The surface this nanobody covers is a helical patch on an AMP-binding protein from Streptomyces. It is polar and leans positive, with long arginine side chains lying among a histidine, a serine, asparagines and a glutamate.

The target sequence is MNHGDPRTLTFLFEECARRLPGHAALEFEGELLSYGELNRSASRLDHFLRNSGGVRPDDRVAILVRRPPDVVIAMLATLKAGGAYVPLDPDNPPGVTQRIVEDVAPKGVAVEHRAIVNTLMWRNS

The starting nanobody is EVQLVESGGGVVQPGGSLRLSCVASRITDSDYWMAWYRQTPGNQRDWLATITDDGTPNYADSVKGRFTVSRDNAKNTVYLQMNSLRPEDTALYYCRDVDNHYWGQGTLVTVSS

The predicted pose of the binder on its target:
Amino acid sequence: MNHGDPRTLTFLFEECARRLPGHAALEFEGELLSYGELNRSASRLDHFLRNSGGVRPDDRVAILVRRPPDVVIAMLATLKAGGAYVPLDPDNPPGVTQRIVEDVAPKGVAVEHRAIVNTLMWRNS
Amino acid sequence: EVQLVESGGGVVQPGGSLRLSCVASRITDSDYWMAWYRQTPGNQRDWLATITDDGTPNYADSVKGRFTVSRDNAKNTVYLQMNSLRPEDTALYYCRDVDNHYWGQGTLVTVSS
């Protein structure tokens, strides 16, 4: 049994969301997200990453998002898909970000969609 | 507990059409995503199409242009319209609630002359 396996962490989170779906898991700018809401959003992004994004186990997924709830959703979704997330600082200059992406060579980059609140976009790298 | 029931499978000739239905029982609202998969013996389930809660469809390249997913929220039903069917479309077809790990029991589609 691999006790440090990311699938073990997602299993524990999913069990918490199943048992306590209405319990507050995250607060940001006065808005509460429950365990159920967080898990639902992460499961939908996981589904997209696997089926449209082509993410396979052990692929790297760069996360370039600003809002903390979206960062958590992207991290959980990446773990659910079996991938490894690489958080990128959105305040880095674009050239620094591009160099990091080139060095890491992720399967793609999850980004925030500015025109649609709480929507993440996928960019193949 | 949510239960999914697929129907509409059958035997059809190449070039024919079928419409599959996925009825979700015990749904309390329309805030769910539904996906269609198919499986042949000895293989993993292949994703085919997804429809979001607001009705936005997404398709695997292998079926794009031939299959259409849609939903009727008043009936808690999601449809898969399959046109221009080919023998390689022969499979057991499943719907899946994306937010949960539950699957339907499947409906068999056989495309043969």

Residues are numbered straight along each chain, with no antibody scheme. Structures and binding outcomes alike are predictions from modeled interfaces, not measurements.

At the start, the binder's CDR1 loop offers D31, which forms salt bridges with target R40 and R44, and W33, which rests against R44. In CDR2, T50 hydrogen-bonds to target H47 and N58 to target S52, while framework W47 meets target N51. In CDR3, V98 lies against target R44 and H47, and D99 against R40 and R44, pairing with the charge of R44. Every swap below is in the binder.

Round 1 tries W33D, and the variant is predicted to bind far more weakly. The tryptophan lay against target R44, and without it the model cannot place the binder reliably. An aspartate near an arginine sounds attractive, but arginine also stacks well on aromatic rings, and a small carboxylate probably cannot replace that broad surface.

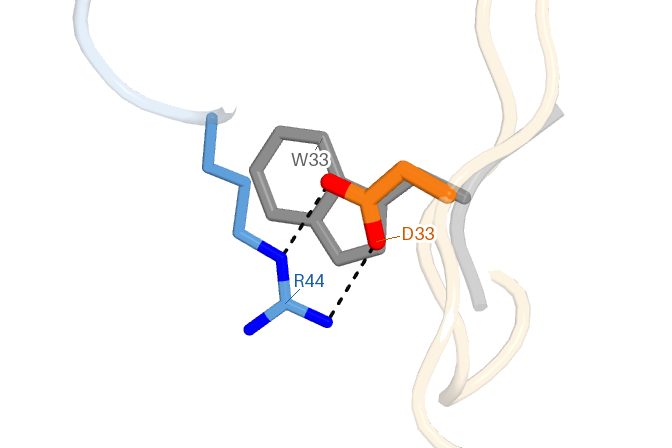
W33D beside target R44, with the old side chain in gray, the new one in orange and target residues in blue. Each close-up shows one of several predicted models, with close polar atoms joined by dashes; only those that persist from model to model count as bonds in the text.

Round 2 combines A35N, N58R and D99G. Predicted binding is sharply reduced, and no dependable complex emerges. A35, in CDR1, only grazed target H47, but N58 had its hydrogen bond to target S52 and D99 its salt bridge to R44. Glycine removes that acid entirely, a plausible cause, though the swaps cannot be separated.

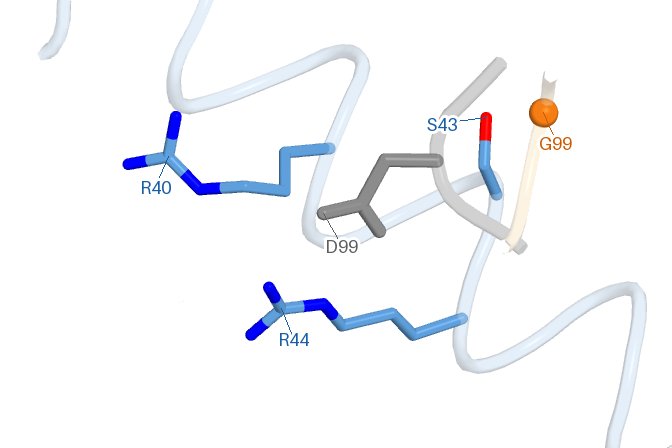
D99G near target R40, S43 and R44, with the variant laid onto the earlier pose.

In round 3, D31Y, Y32M and D99Q are strongly disfavored by the calculation. Y32 was peripheral to target R44, whereas both aspartates paired with it. The variant has no settled pose to inspect, but neutralizing both acids opposite an arginine-rich helix may be costly.

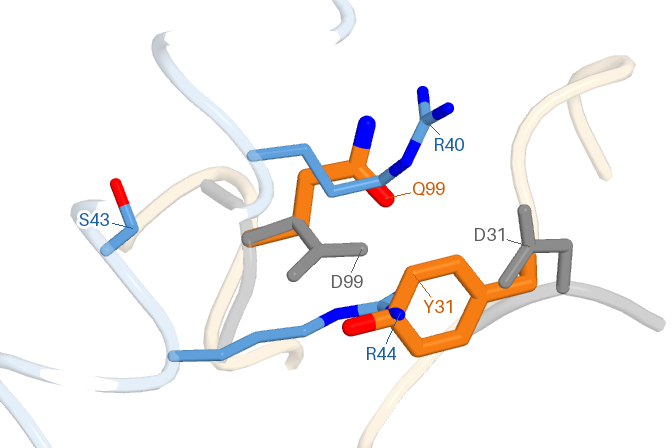
D31Y and D99Q overlaid on the earlier pose, by target R40, S43 and R44.

Round 4 makes the single CDR3 swap H101F, which is predicted to be highly deleterious. The histidine only brushed target E14, yet the phenylalanine variant fails to dock convincingly. So slight a contact does not explain the loss, though a larger, nonpolar ring may be a poor match for these polar surroundings.

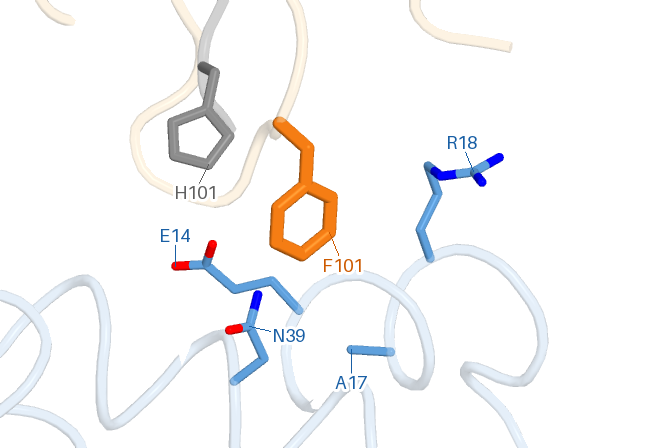
H101F among target E14, A17, R18 and N39.

With W33Q, N58L and H101M in round 5, predicted binding again falls steeply, and the binder's position becomes uncertain. The swaps remove the ring against target R44, the amide that bonded to S52 and the histidine near E14. Losing W33 could be enough, given round 1.

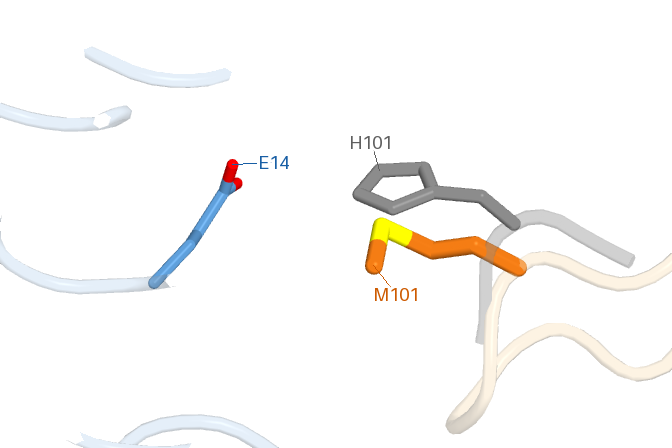
H101M near target E14, shown on the earlier pose.

Round 6 rewrites CDR1 with D31E, Y32K and W33L, and the variant is predicted to bind much more weakly. No trustworthy pose results. Glutamate keeps the charge that paired with target R40 and R44, but lysine puts a positive charge near R44, and leucine lacks tryptophan's flat face. Either could be responsible.

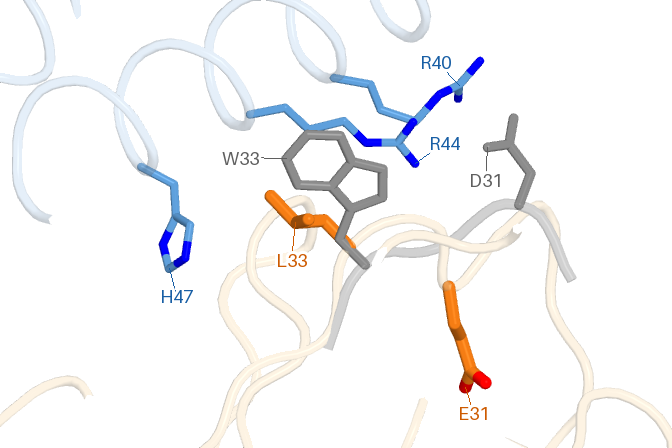
D31E and W33L superimposed on the earlier pose, with target R40, R44 and H47.

Round 7 brings Y32D, V98L and H101F, a set the calculation heavily disfavors. V98 sat against target R44 and H47, while the other positions were marginal, and the new contacts cannot be read with confidence. Since H101F was damaging alone, this says little about its companions.

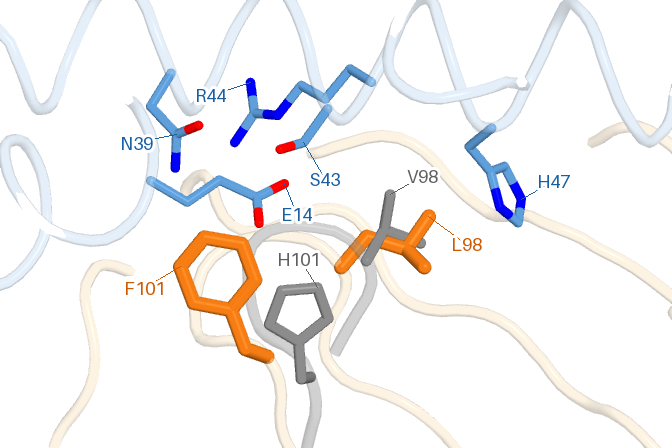
V98L and H101F on the earlier pose, facing target E14, N39, S43, R44 and H47.

In round 8, D99Y alone greatly reduces predicted binding, leaving no credible docking. The aspartate lay along target R40 and formed a salt bridge with R44. Tyrosine can stack on arginine, but this position appears to need the negative charge, the compact size or both.

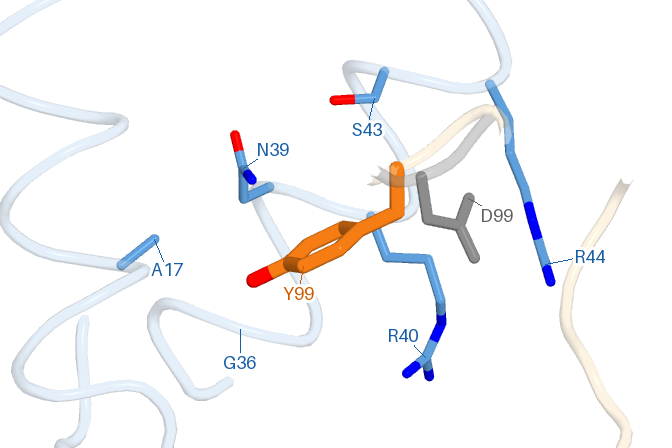
D99Y with target N39, R40, S43 and R44 among its neighbors.

Round 9 tests W33I, V98K and H101F, which together are predicted to be very deleterious. The model again finds no firm placement. Besides repeating H101F, the variant takes the aromatic ring away from target R44 and replaces the valine touching that arginine with a like-charged lysine, so there are several suspects.

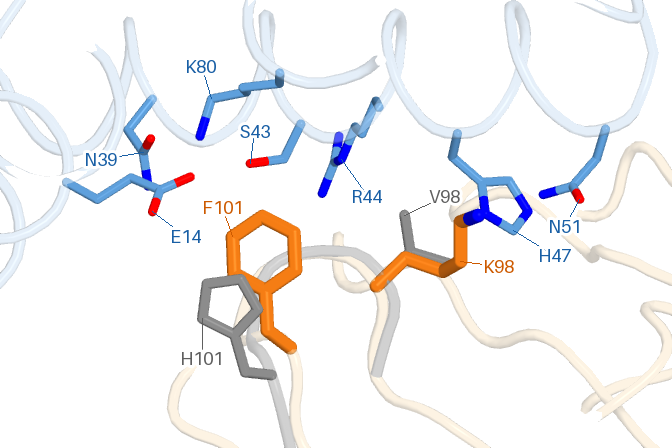
H101F and V98K laid onto the earlier pose, near target E14, S43, R44 and H47.

Round 10 combines T50I, R96H and H101T, and the variant is predicted to bind more tightly. I50 gives up threonine's hydrogen bond to target H47 but still leans on its ring. In CDR3, R96 had skimmed H47, and H96 makes no lasting target contact. The most visible change is at T101, which nestles against target E14 and hydrogen-bonds to R18, including through a backbone bond.

Nearby contacts shift too. Binder W47 reaches target H47, V98 trades H47 for S43, and D99 gains a backbone hydrogen bond to N39. A small polar residue at 101 may let CDR3 settle closer, although the gain belongs to the trio. All three swaps are carried forward in the best design so far.

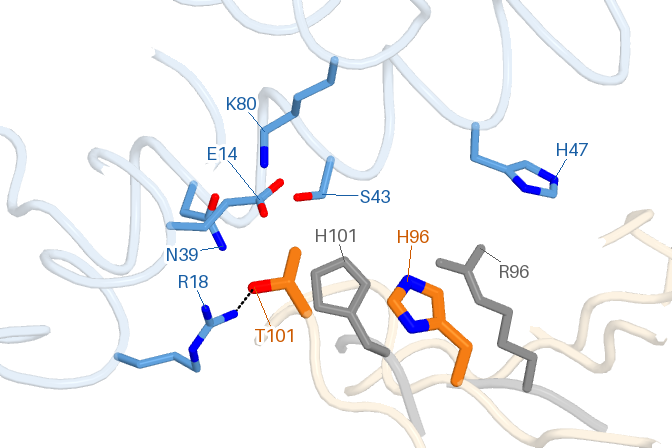
H101T and R96H with target E14, R18, N39, S43, H47 and K80.

Round 11 adds D31E, Y32D and V98I, and predicted binding is improved. I98 keeps valine's backbone hydrogen bond to target S43 and its contact with S43 and R44, and now also reaches H47. Isoleucine's extra carbon plausibly fills a gap there. D32 stays at the fringe of R44, as the tyrosine did, though its charge may suit this positive patch.

E31 retains a backbone hydrogen bond to R44, but the salt bridges from binder positions 31 and 99 to target R40 are lost. T101 exchanges a hydrogen bond to R18 for one to N39. The R40 pairings therefore look dispensable. All three swaps stay, with none individually credited.

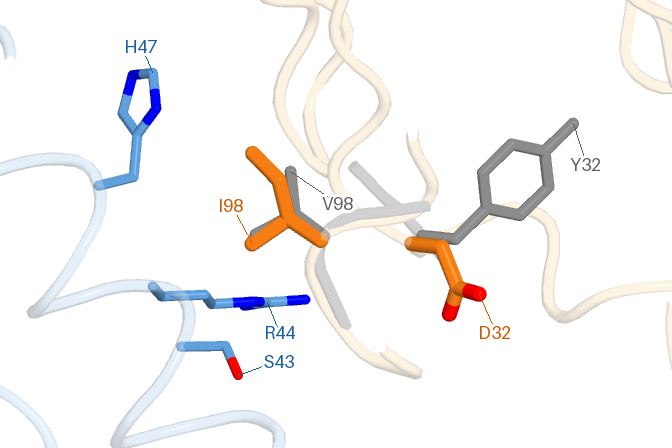
V98I and Y32D alongside target S43, R44 and H47.

Round 12 changes one CDR3 residue, N100K, and is favored by the calculation. Asparagine and lysine alike make only glancing contact with target R18 and N39, so the contacts do not explain the gain. An effect on the loop's shape is possible but unproven. K100 joins the best design so far.

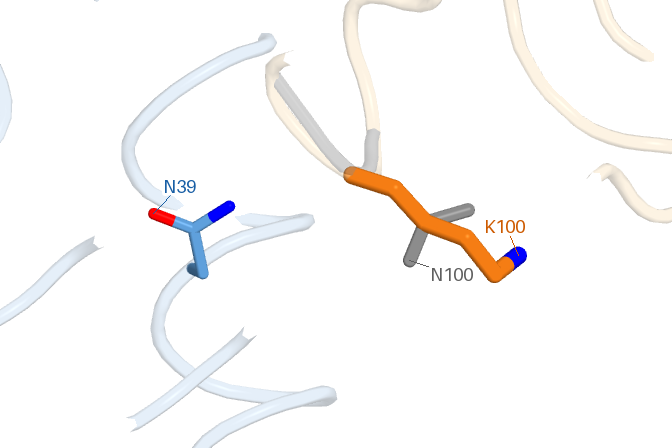
N100K next to target N39.

In round 13, I50T, K100N and T101F yield a variant predicted to bind far more weakly. T50 recovers its hydrogen bond to target H47, while N100 drifts out of steady contact. F101 presses against E14 and S43 but lacks threonine's hydrogen bonds to R18 and N39.

The disturbance runs along CDR3. I98 loses its backbone bond to target S43 and its contact with R44, and D99 loses its backbone bond to N39. A bulky ring prying the loop away would fit both this and round 4, though the other swaps may contribute.

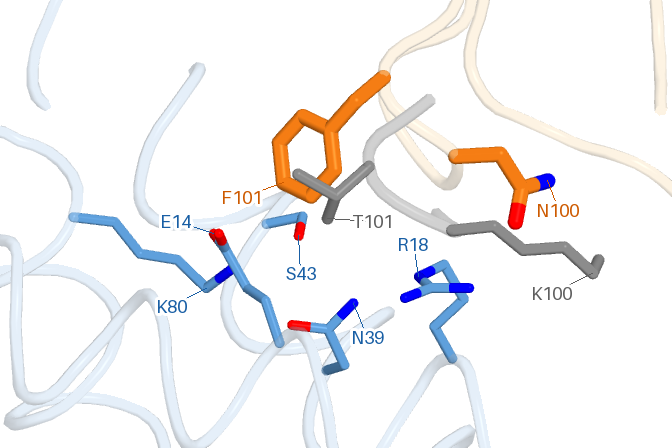
T101F and K100N with target E14, R18, N39, S43 and K80.

Round 14 tries I98N, which is predicted to be severely deleterious. Isoleucine was tucked against target S43, R44 and H47, and with asparagine the model loses its hold on the pose. The side chains are similar in size, so nonpolar character or branched shape probably matters. Even a polar patch offers greasy surface, such as the carbon stem of an arginine.

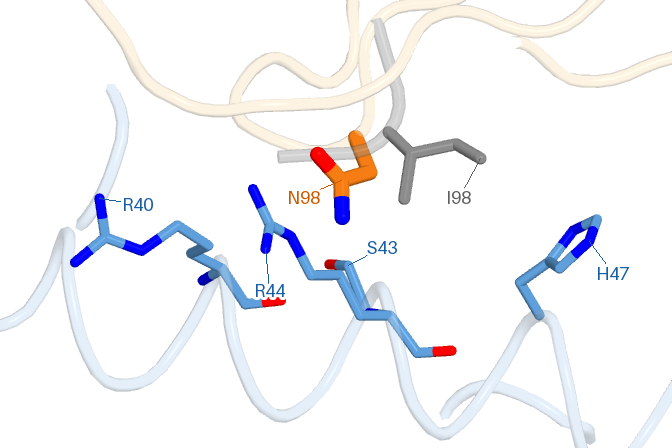
I98N placed on the earlier pose, by target R40, S43, R44 and H47.

Round 15 restores three starting residues with E31D, I50T and K100N, and predicted binding is reduced. D31 makes a backbone hydrogen bond to target R44, which E31 only skirts in the best design so far. T50 bonds to H47, T101 gains a bond to S43, and position 100 remains marginal.

Added hydrogen bonds thus do not guarantee a better prediction, and undoing N100K may account for some of the loss. The drop is milder than in round 13, which shared I50T and K100N, adding to the suspicion of F101.

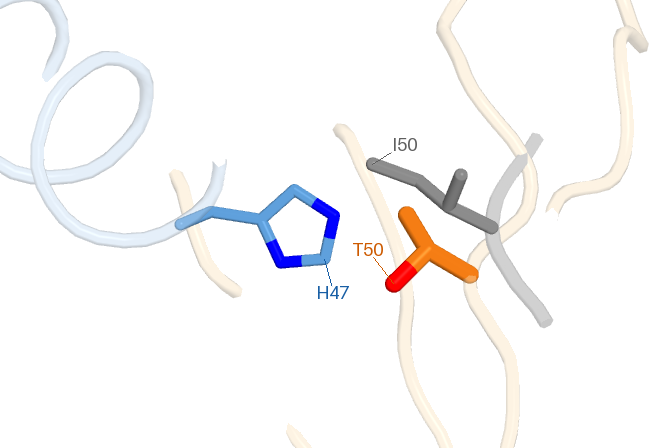
I50T against target H47.

Round 16 pairs E31L with I98L and T101K, and the calculation strongly disfavors the result, offering no reliable complex. E31 had little contact to lose. Leucine branches differently from the isoleucine fitted against target S43, R44 and H47, and lysine puts a long, positive side chain where threonine bonded to R18 and N39. Either CDR3 change could unseat the loop.

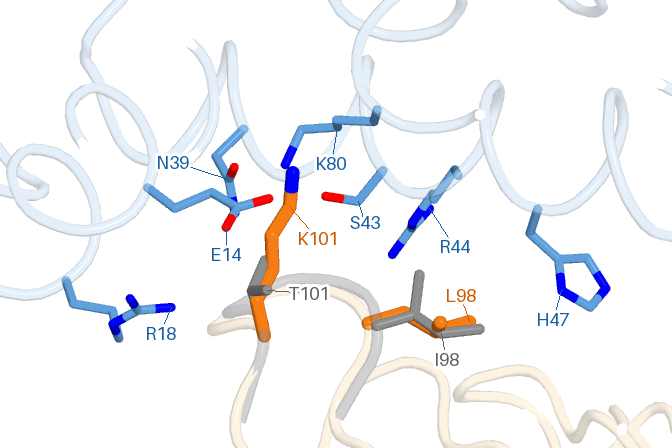
T101K and I98L on the earlier pose, with target E14, R18, N39, S43, R44 and H47.

For D53F, D99S and T101A in round 17, predicted binding drops a long way and the docking is unresolved. D53, in CDR2, was only at the edge of target R44. Serine removes the charge that D99 paired with R44, and alanine removes the hydroxyl of T101 near N39. Small size alone may not be enough at these positions.

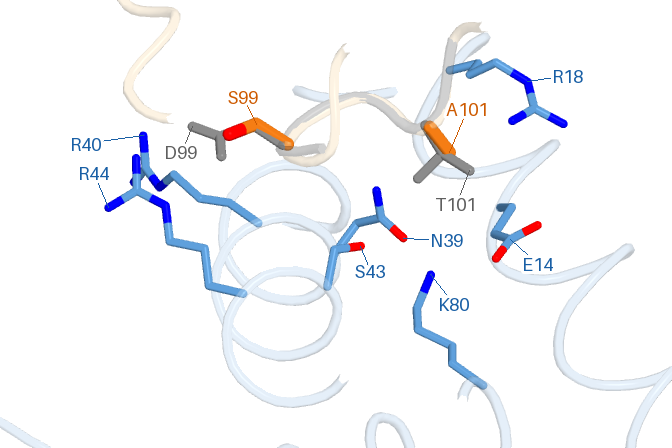
D99S and T101A overlaid on the earlier pose, near target E14, R18, N39, R40 and R44.

Round 18 introduces I50Q, I98D and D99R, and the variant is predicted to bind much more weakly, with no convincing pose. Both isoleucines that touched target H47 become polar, and the acid facing R44 becomes an arginine likely to repel it. Moving the negative charge one position along does not rescue this combination.

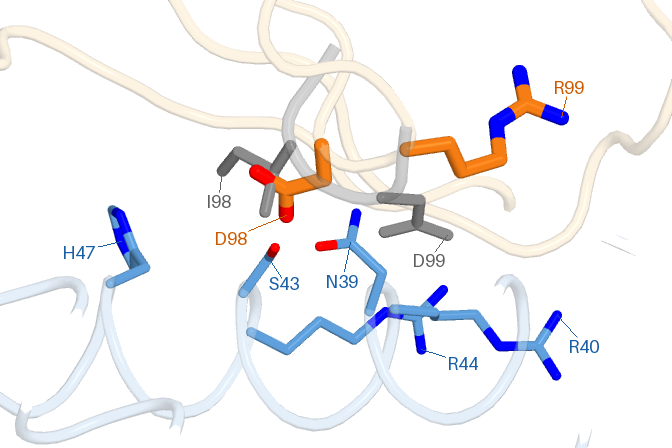
I98D and D99R shown on the earlier pose, opposite target N39, R40, S43, R44 and H47.

Round 19 tests I98M, D99T and Y102F, which are predicted to be strongly deleterious. The binder again cannot be placed with confidence. Methionine is nonpolar but more flexible than the isoleucine against target S43, R44 and H47, and phenylalanine keeps the CDR3 ring that rested on R18. Threonine cannot form the salt bridge to R44, making it a likely, though not isolated, cause.

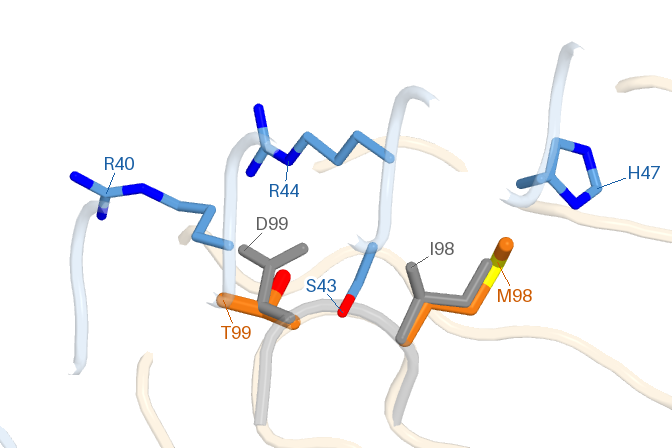
I98M and D99T superimposed on the earlier pose, with target R40, S43, R44 and H47.

The best design overall comes from round 12 and carries D31E, Y32D, T50I, R96H, V98I, N100K and H101T. It has a confidently modeled interface and is predicted to bind far more tightly than the starting nanobody.

Its sequence is EVQLVESGGGVVQPGGSLRLSCVASRITDSEDWMAWYRQTPGNQRDWLAIITDDGTPNYADSVKGRFTVSRDNAKNTVYLQMNSLRPEDTALYYCHDIDKTYWGQGTLVTVSS

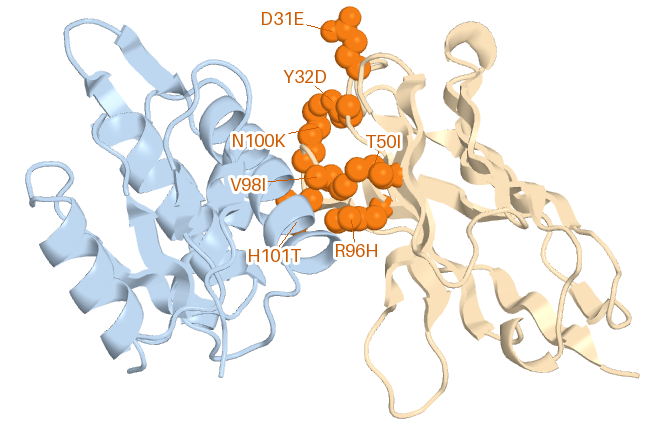
The whole final complex, with the target in pale blue, the binder in pale orange and side chains that differ from the start as orange spheres.

The predictions favor a binder that surrounds target R44 with a broad aromatic ring at position 33, a branched nonpolar side chain at 98 and an aspartate at 99. Single swaps support the importance of each position. Around target H47, the favored design uses I98, I50 and framework W47, and does without a hydrogen bond from position 50.

Toward target E14, R18 and N39, the predictions favor a small polar threonine at 101, with Y102 resting against R18 and backbone hydrogen bonds holding CDR3 to R18, N39 and S43. Lysine is preferred to asparagine at 100 for reasons the contacts leave open, while E31, D32 and H96 were only ever favored as parts of groups.

The calculations argue against giving up the ring at 33, making 98 polar, removing the acid at 99 or putting phenylalanine at 101. On this positive, polar surface, they favor a well-placed acid with close-fitting nonpolar neighbors over simply adding salt bridges or hydrogen bonds.